# Side-chain swaps in a nanobody against a Poaceae proteinase inhibitor

The target is a proteinase inhibitor from the grass family, Poaceae.

Target sequence: MSGWACNSLGGQCYGKLMWPELLGRKGKEAKDVIEKERADTTVFCVPRDAIVTDDYCCNRVRIYVDGNANGDCGNAKVIAVPKVG

Starting nanobody (VHH), numbered sequentially rather than by an antibody scheme: AVQLQASGGGFVQPGGSLRLSCAASGFTSSIEMMGWFRQAPGKEREFVSYIETGNDQTYYEDSVKGRFTISRDNSKNTVYLQMNSLRAEDTATYYCAADGYPGSSGLKGARSYWGQGTQVTVSS

All structures and outcomes here are computed, so each change in binding is a prediction and not a measurement.

(1) The first mutant swaps tyrosine 101 to threonine in the binder's CDR3 loop, and it ranks lower than the starting design, which remains the baseline. Tyr101 lies against target Tyr64, Ala80 and Lys83 and forms a hydrogen bond to the backbone of target Val81. With threonine, the binder cannot be placed reliably, probably because so short a side chain cannot span the surface that the ring covers.

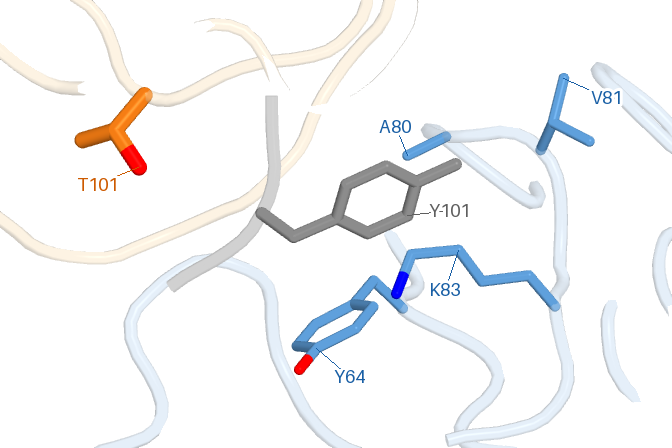
Tyrosine 101 to threonine, overlaid on the baseline pose, with the old side chain gray, the new one orange and target Tyr64, Ala80, Val81 and Lys83 blue. Here and below, any dashes link polar atoms that lie close in one sampled model; the text follows the consensus of the predictions, so the two can differ.

(2) Swapping tyrosine 101 to leucine and proline 102 to methionine, both in CDR3, gives a large predicted loss. In the baseline, both residues rest on target Tyr64, whereas the mutant has no dependable binding geometry. Hydrophobic character alone seems insufficient here, and removing proline may also loosen the loop, but the two effects cannot be separated.

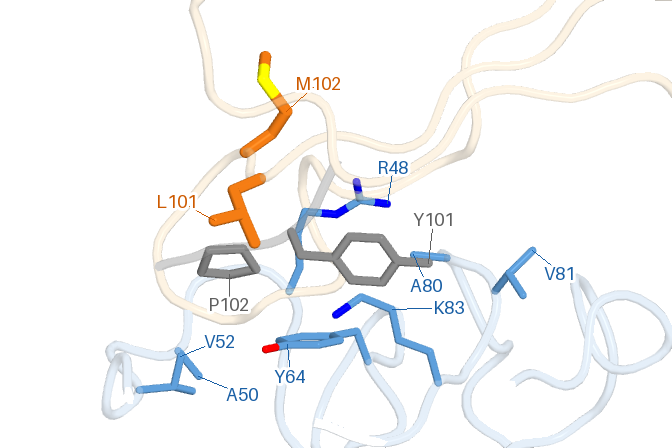
Tyrosine 101 to leucine and proline 102 to methionine, overlaid on the baseline pose near target Tyr64, Ala80, Val81 and Lys83.

(3) With arginine 111 to tyrosine and serine 112 to methionine in CDR3, the modelled interface deteriorates. Tyr111 makes fuller contact with target Arg48 than arginine does, and Met112 reaches target Leu23 and Val81, but the hydrogen bonds from Ser112 to the backbone of target Ile79 disappear. The binder shifts, gaining salt bridges to target Lys83 and Asp54 while giving up some packing on target Leu17 and Met18. The new contacts apparently fail to compensate.

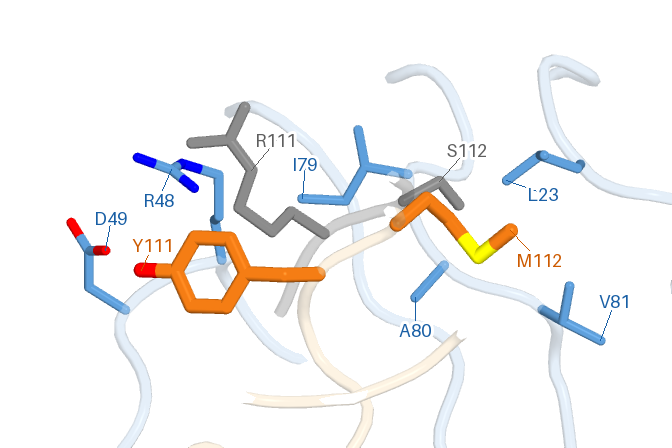
Arginine 111 to tyrosine and serine 112 to methionine, with target Leu23, Arg48, Ile79 and Val81.

(4) Glycine 103 to arginine, in CDR3, ranks higher and becomes the baseline. Glycine makes no consistent contact with the target, while arginine grazes target Val52 and Asp54. A positive charge near the acidic Asp54 is a plausible benefit, although the contact is light and no salt bridge is seen.

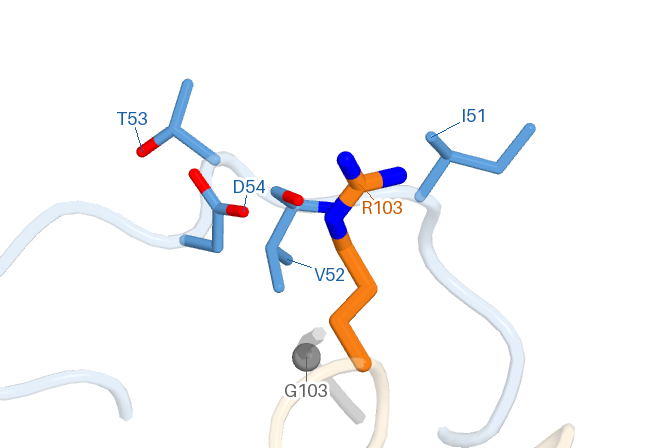
Glycine 103 to arginine beside target Ile51, Val52, Thr53 and Asp54.

(5) In CDR2, tyrosine 59 to glutamate is predicted to stabilize the complex, and it is carried forward with Arg103. Both the old and the new side chain lie against target Met18, so this contact does not require a ring. Binder Phe47, in the framework, gains a contact with target Glu21, but the contacts otherwise offer little explanation for the gain.

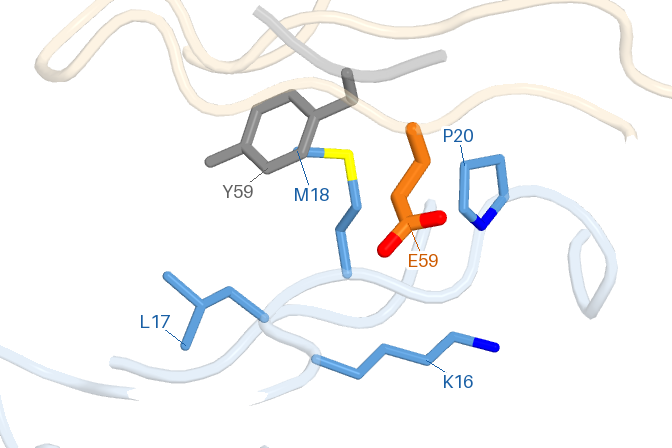
Tyrosine 59 to glutamate beside target Lys16, Leu17, Met18 and Pro20.

(6) Glutamate 52 to aspartate and glutamate 59 to valine, both in CDR2, leave the ranking about level, and neither is kept. Glu52 only brushes target Met18 and Lys83, and the shorter Asp52 retains just the touch on Met18. Val59 preserves the packing on target Met18 and adds target Pro20. Unless the swaps offset each other, a negative charge at position 59 appears dispensable.

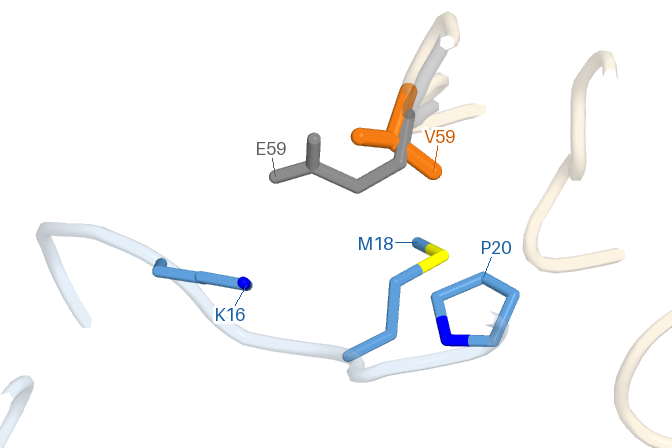
Glutamate 59 to valine with target Lys16, Met18 and Pro20.

(7) Tyrosine 101 to threonine, now made in the baseline carrying Arg103 and Glu59, ranks far lower. Thr101 holds no steady contact, forfeiting the tyrosine's packing on target Tyr64, Ala80, Val81 and Lys83 and its hydrogen bond to Val81. Binder Pro102 also leaves target Tyr64, and binder Ala110 loses its backbone hydrogen bond with target Arg48. Although a salt bridge forms between binder Arg111 and target Asp49, these losses suggest that the tyrosine helps seat the surrounding loop.

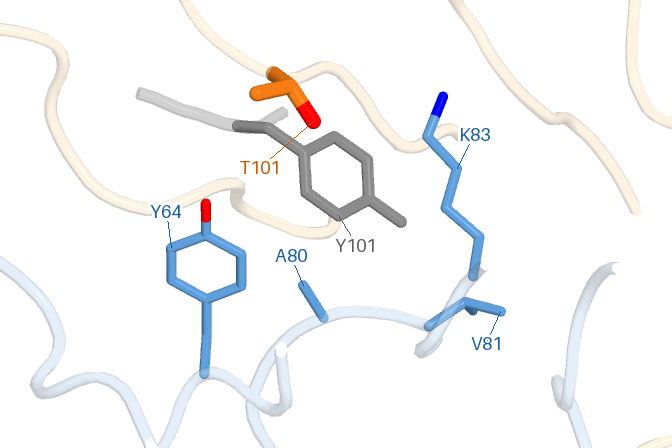
Tyrosine 101 to threonine among target Tyr64, Ala80, Val81 and Lys83.

(8) When glycine 100 to valine is combined with glycine 109 to isoleucine in CDR3, the modelled interface improves, and both swaps join the baseline. Val100, like the glycine it replaces, scarcely meets target Ala80. Ile109 turns a glancing approach to target Arg48 and Asp49 into packing, while binder Asp99 loses contact with target Ala80. The added packing may help, as may a stiffer loop with two fewer glycines, but neither swap can be credited alone.

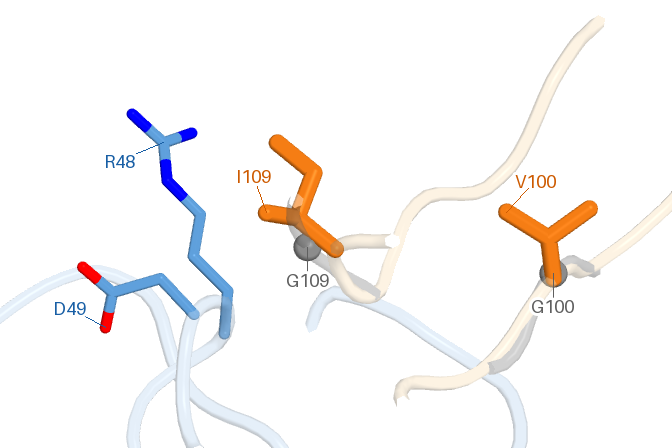
Glycine 100 to valine and glycine 109 to isoleucine, with target Arg48 and Asp49.

(9) Serine 112 to isoleucine brings a predicted loss. Ser112 sits against target Leu23 and hydrogen-bonds to the backbone of target Ile79 through both its own backbone and its hydroxyl. Isoleucine only skims these residues and makes neither bond, plausibly because it lacks the hydroxyl and its bulk holds the chains apart. In addition, binder Ser104 loses its backbone bond with target Val52, and binder Arg103 comes close to the like-charged target Lys83.

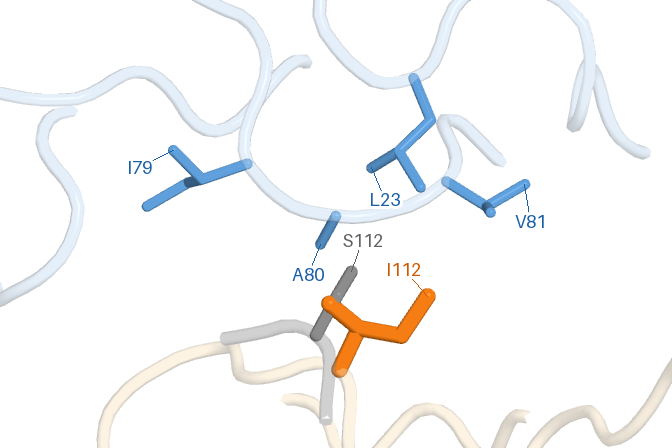
Serine 112 to isoleucine beside target Leu23, Ile79, Ala80 and Val81.

(10) The CDR3 pair aspartate 99 to tryptophan and tyrosine 101 to aspartate is predicted to destabilize the complex severely. Asp99 and Tyr101 each form a hydrogen bond to the backbone of target Val81, so both partners are replaced at once. No trustworthy pose emerges. Crowding at position 99 and the missing ring at 101 are both possible causes.

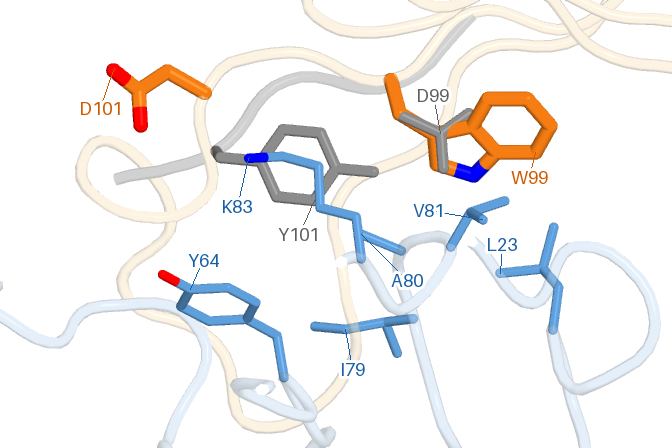
Aspartate 99 to tryptophan and tyrosine 101 to aspartate, overlaid on the baseline pose near target Leu23, Tyr64, Val81 and Lys83.

(11) Alanine 110 to proline, in CDR3, ranks lower. Ala110 fits against target Arg48, Tyr64 and Ile79 and shares a backbone hydrogen bond with Arg48. Proline contacts target Tyr64 and Ala80 but loses that bond, which is consistent with its constrained backbone and lack of an amide hydrogen. Binder Asp99, Tyr101 and Pro102 each lose some packing too, while CDR2 gains contacts with target Lys16 and Met18.

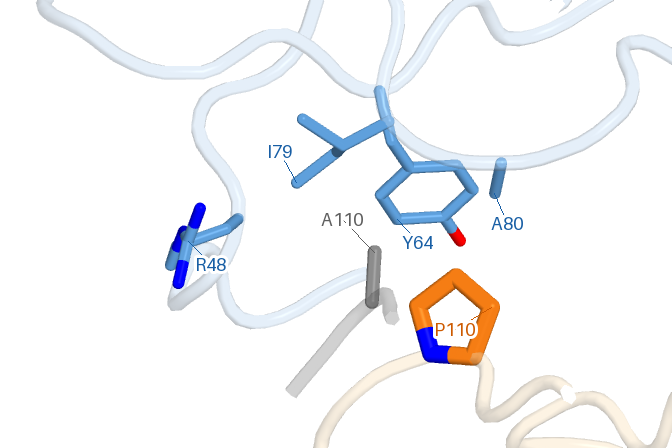
Alanine 110 to proline among target Arg48, Tyr64, Ile79 and Ala80.

(12) Tyrosine 101 to valine with proline 102 to glutamate produces a large predicted loss. The baseline's two rings meet target Tyr64, but the mutant's placement is too uncertain to assign contacts. Valine has neither the reach nor the hydroxyl of tyrosine, and glutamate puts a flexible, charged group where a rigid, nonpolar one sits. Either swap could contribute.

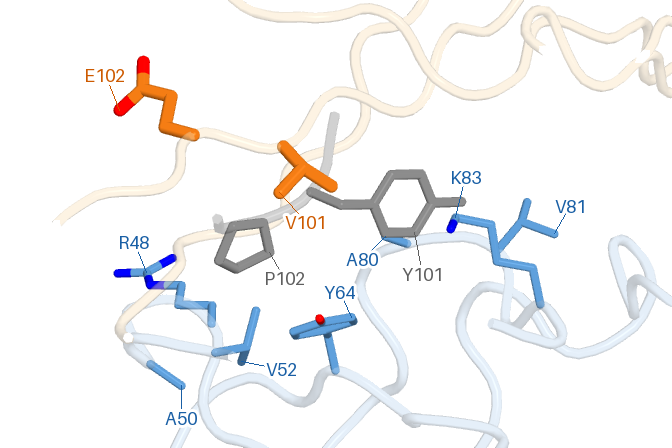
Tyrosine 101 to valine and proline 102 to glutamate, overlaid on the baseline pose near target Tyr64, Ala80, Val81 and Lys83.

(13) Isoleucine 109 to arginine is predicted to be roughly neutral, so the baseline keeps isoleucine. Packing on target Arg48 and Asp49 gives way to faint contact with target Ala50 and Ile51. The binder repositions, with its Tyr50 and Glu52 meeting target Met18 as its Asp99 and Tyr101 lose some packing. These changes may balance, and isoleucine does not appear essential.

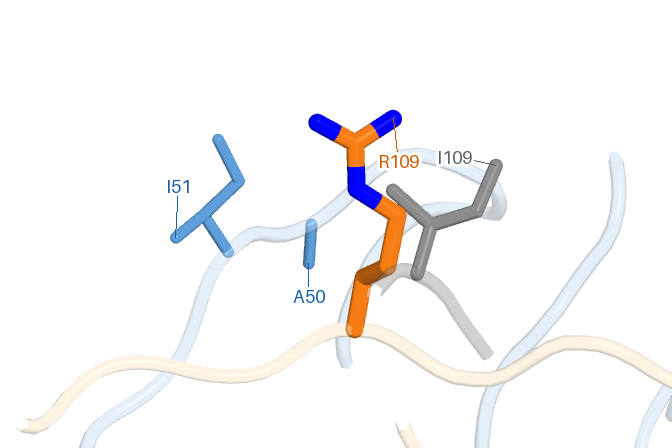
Isoleucine 109 to arginine near target Ala50 and Ile51, with the baseline binder overlaid on the mutant's pose.

(14) After serine 104 to valine in CDR3, the ranking is essentially unchanged, and serine stays. Ser104 forms hydrogen bonds with target Val52 and Asp54, whereas valine has no lasting contact. The pose again moves, adding CDR2 contacts with target Met18 and Gly15 and reducing packing by binder Asp99 and Tyr101. The serine's bonds thus seem replaceable by contacts elsewhere.

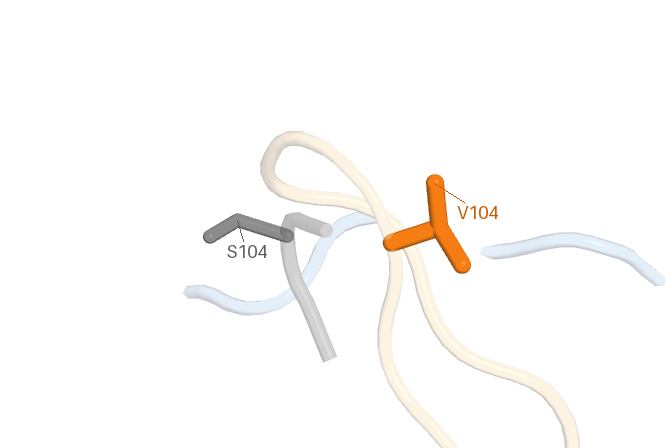
Serine 104 to valine, with the baseline binder overlaid on the mutant's pose and no target residue near enough to draw.

(15) With tyrosine 101 to tryptophan and serine 112 to tyrosine, the modelled interface deteriorates sharply. Both larger rings find packing partners: Trp101 meets target Tyr64 and Lys83, and Tyr112 meets target Leu23, Ala80 and Val81. However, the hydrogen bonds from these positions to target Val81 and Ile79 are gone, and the binder shifts to form new backbone bonds with target Val52 and Asp54. Aromatic bulk seems a poor substitute for the original bonds, though each swap's share is unknown.

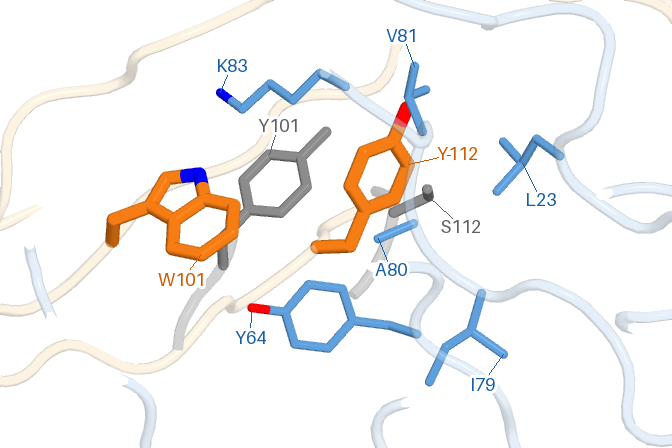
Tyrosine 101 to tryptophan and serine 112 to tyrosine, with target Leu23, Tyr64, Ile79, Val81 and Lys83.

(16) Aspartate 99 to isoleucine, made alone, ranks far lower. Asp99 both rests on target Val81 and hydrogen-bonds to its backbone, and without it the binder finds no well-defined position. Isoleucine could supply packing, but its side chain cannot accept a hydrogen bond, which points to the polar interaction as the important one.

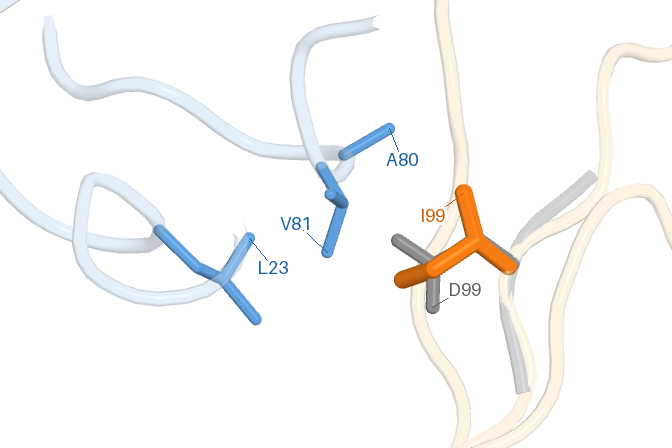
Aspartate 99 to isoleucine, overlaid on the baseline pose near target Leu23, Ala80 and Val81.

(17) Glutamine 57 to glutamate in CDR2, together with serine 112 to alanine in CDR3, is predicted to destabilize the complex greatly. In the baseline, Gln57 lies against target Leu17 and Ser112 bonds to target Ile79. The mutant yields no reliable structure of the complex. Alanine is small but lacks the hydroxyl, so small size may not suffice at 112, although the new charge at 57 could also be responsible.

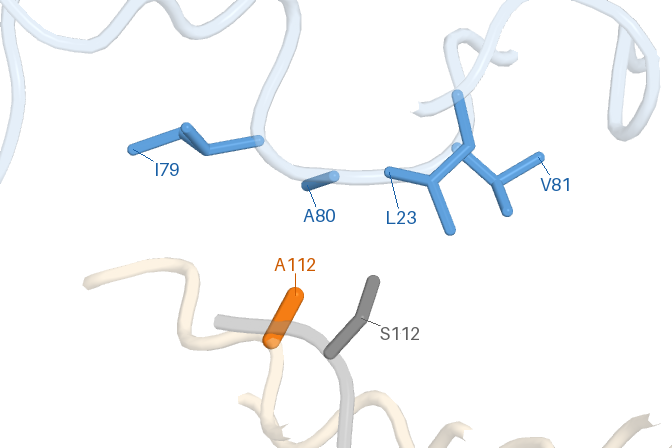
Serine 112 to alanine beside target Leu23, Ile79, Ala80 and Val81.

(18) Serine 112 to lysine gives a large predicted loss. Lysine still touches target Leu23, but both hydrogen bonds to target Ile79 vanish, as does the packing of binder Ala110 on that residue. Few other contacts change, which supports the importance of those bonds. Placing a charge beside nonpolar target residues may explain why lysine fares worse than isoleucine.

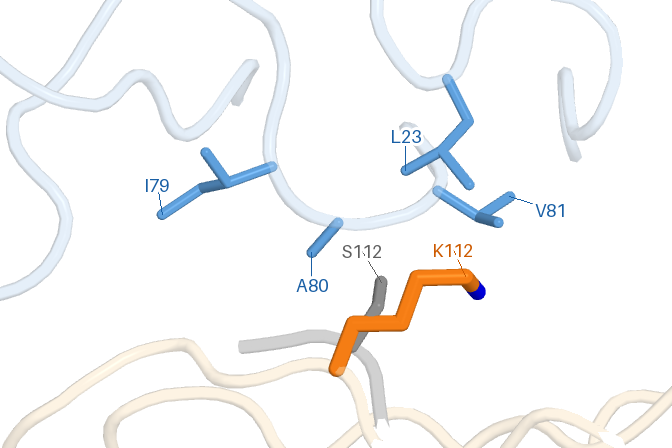
Serine 112 to lysine beside target Leu23, Ile79, Ala80 and Val81.

The best design of the series is mutant 8, which ranks far higher than the start and has a confidently predicted interface. It carries tyrosine 59 to glutamate, glycine 100 to valine, glycine 103 to arginine and glycine 109 to isoleucine.

Final sequence: AVQLQASGGGFVQPGGSLRLSCAASGFTSSIEMMGWFRQAPGKEREFVSYIETGNDQTEYEDSVKGRFTISRDNSKNTVYLQMNSLRAEDTATYYCAADVYPRSSGLKIARSYWGQGTQVTVSS

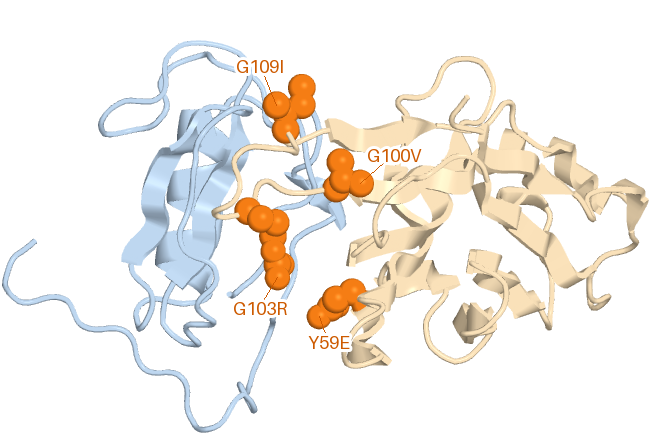
The whole final complex, with the target pale blue, the binder pale orange and the side chains that differ from the start as orange spheres.

Against this target, the predictions favor a CDR3 that hydrogen-bonds to the backbone of target Ile79 and Val81. Three binder positions carry this arrangement: a short hydrogen-bond acceptor at Asp99, a small hydroxyl side chain at Ser112, and a hydroxyl-bearing ring at Tyr101, which also covers target Tyr64, Ala80 and Lys83. Every mutant that replaces one of them ranks lower. Binder Ala110 adds a compact side chain and a backbone bond to target Arg48. Around this core, the final model places binder Glu32 in a salt bridge with target Lys83, and binder Met33, Phe37, Phe47, Tyr50 and Trp114 over target Met18, Pro20, Leu23 and Val81, although no swap tests these positions.

At the edges, the predictions favor arginine over glycine at binder position 103, near target Asp54, glutamate over tyrosine at 59, and the Val100 and Ile109 pair over two glycines. Binder positions 52, 59, 104 and 109 tolerate some variation. They disfavor proline at 110, bulky side chains at 112, hydrophobic ones at 99 and smaller ones at 101, and in general any swap that trades the hydrogen bonds to target Ile79 and Val81 for extra bulk.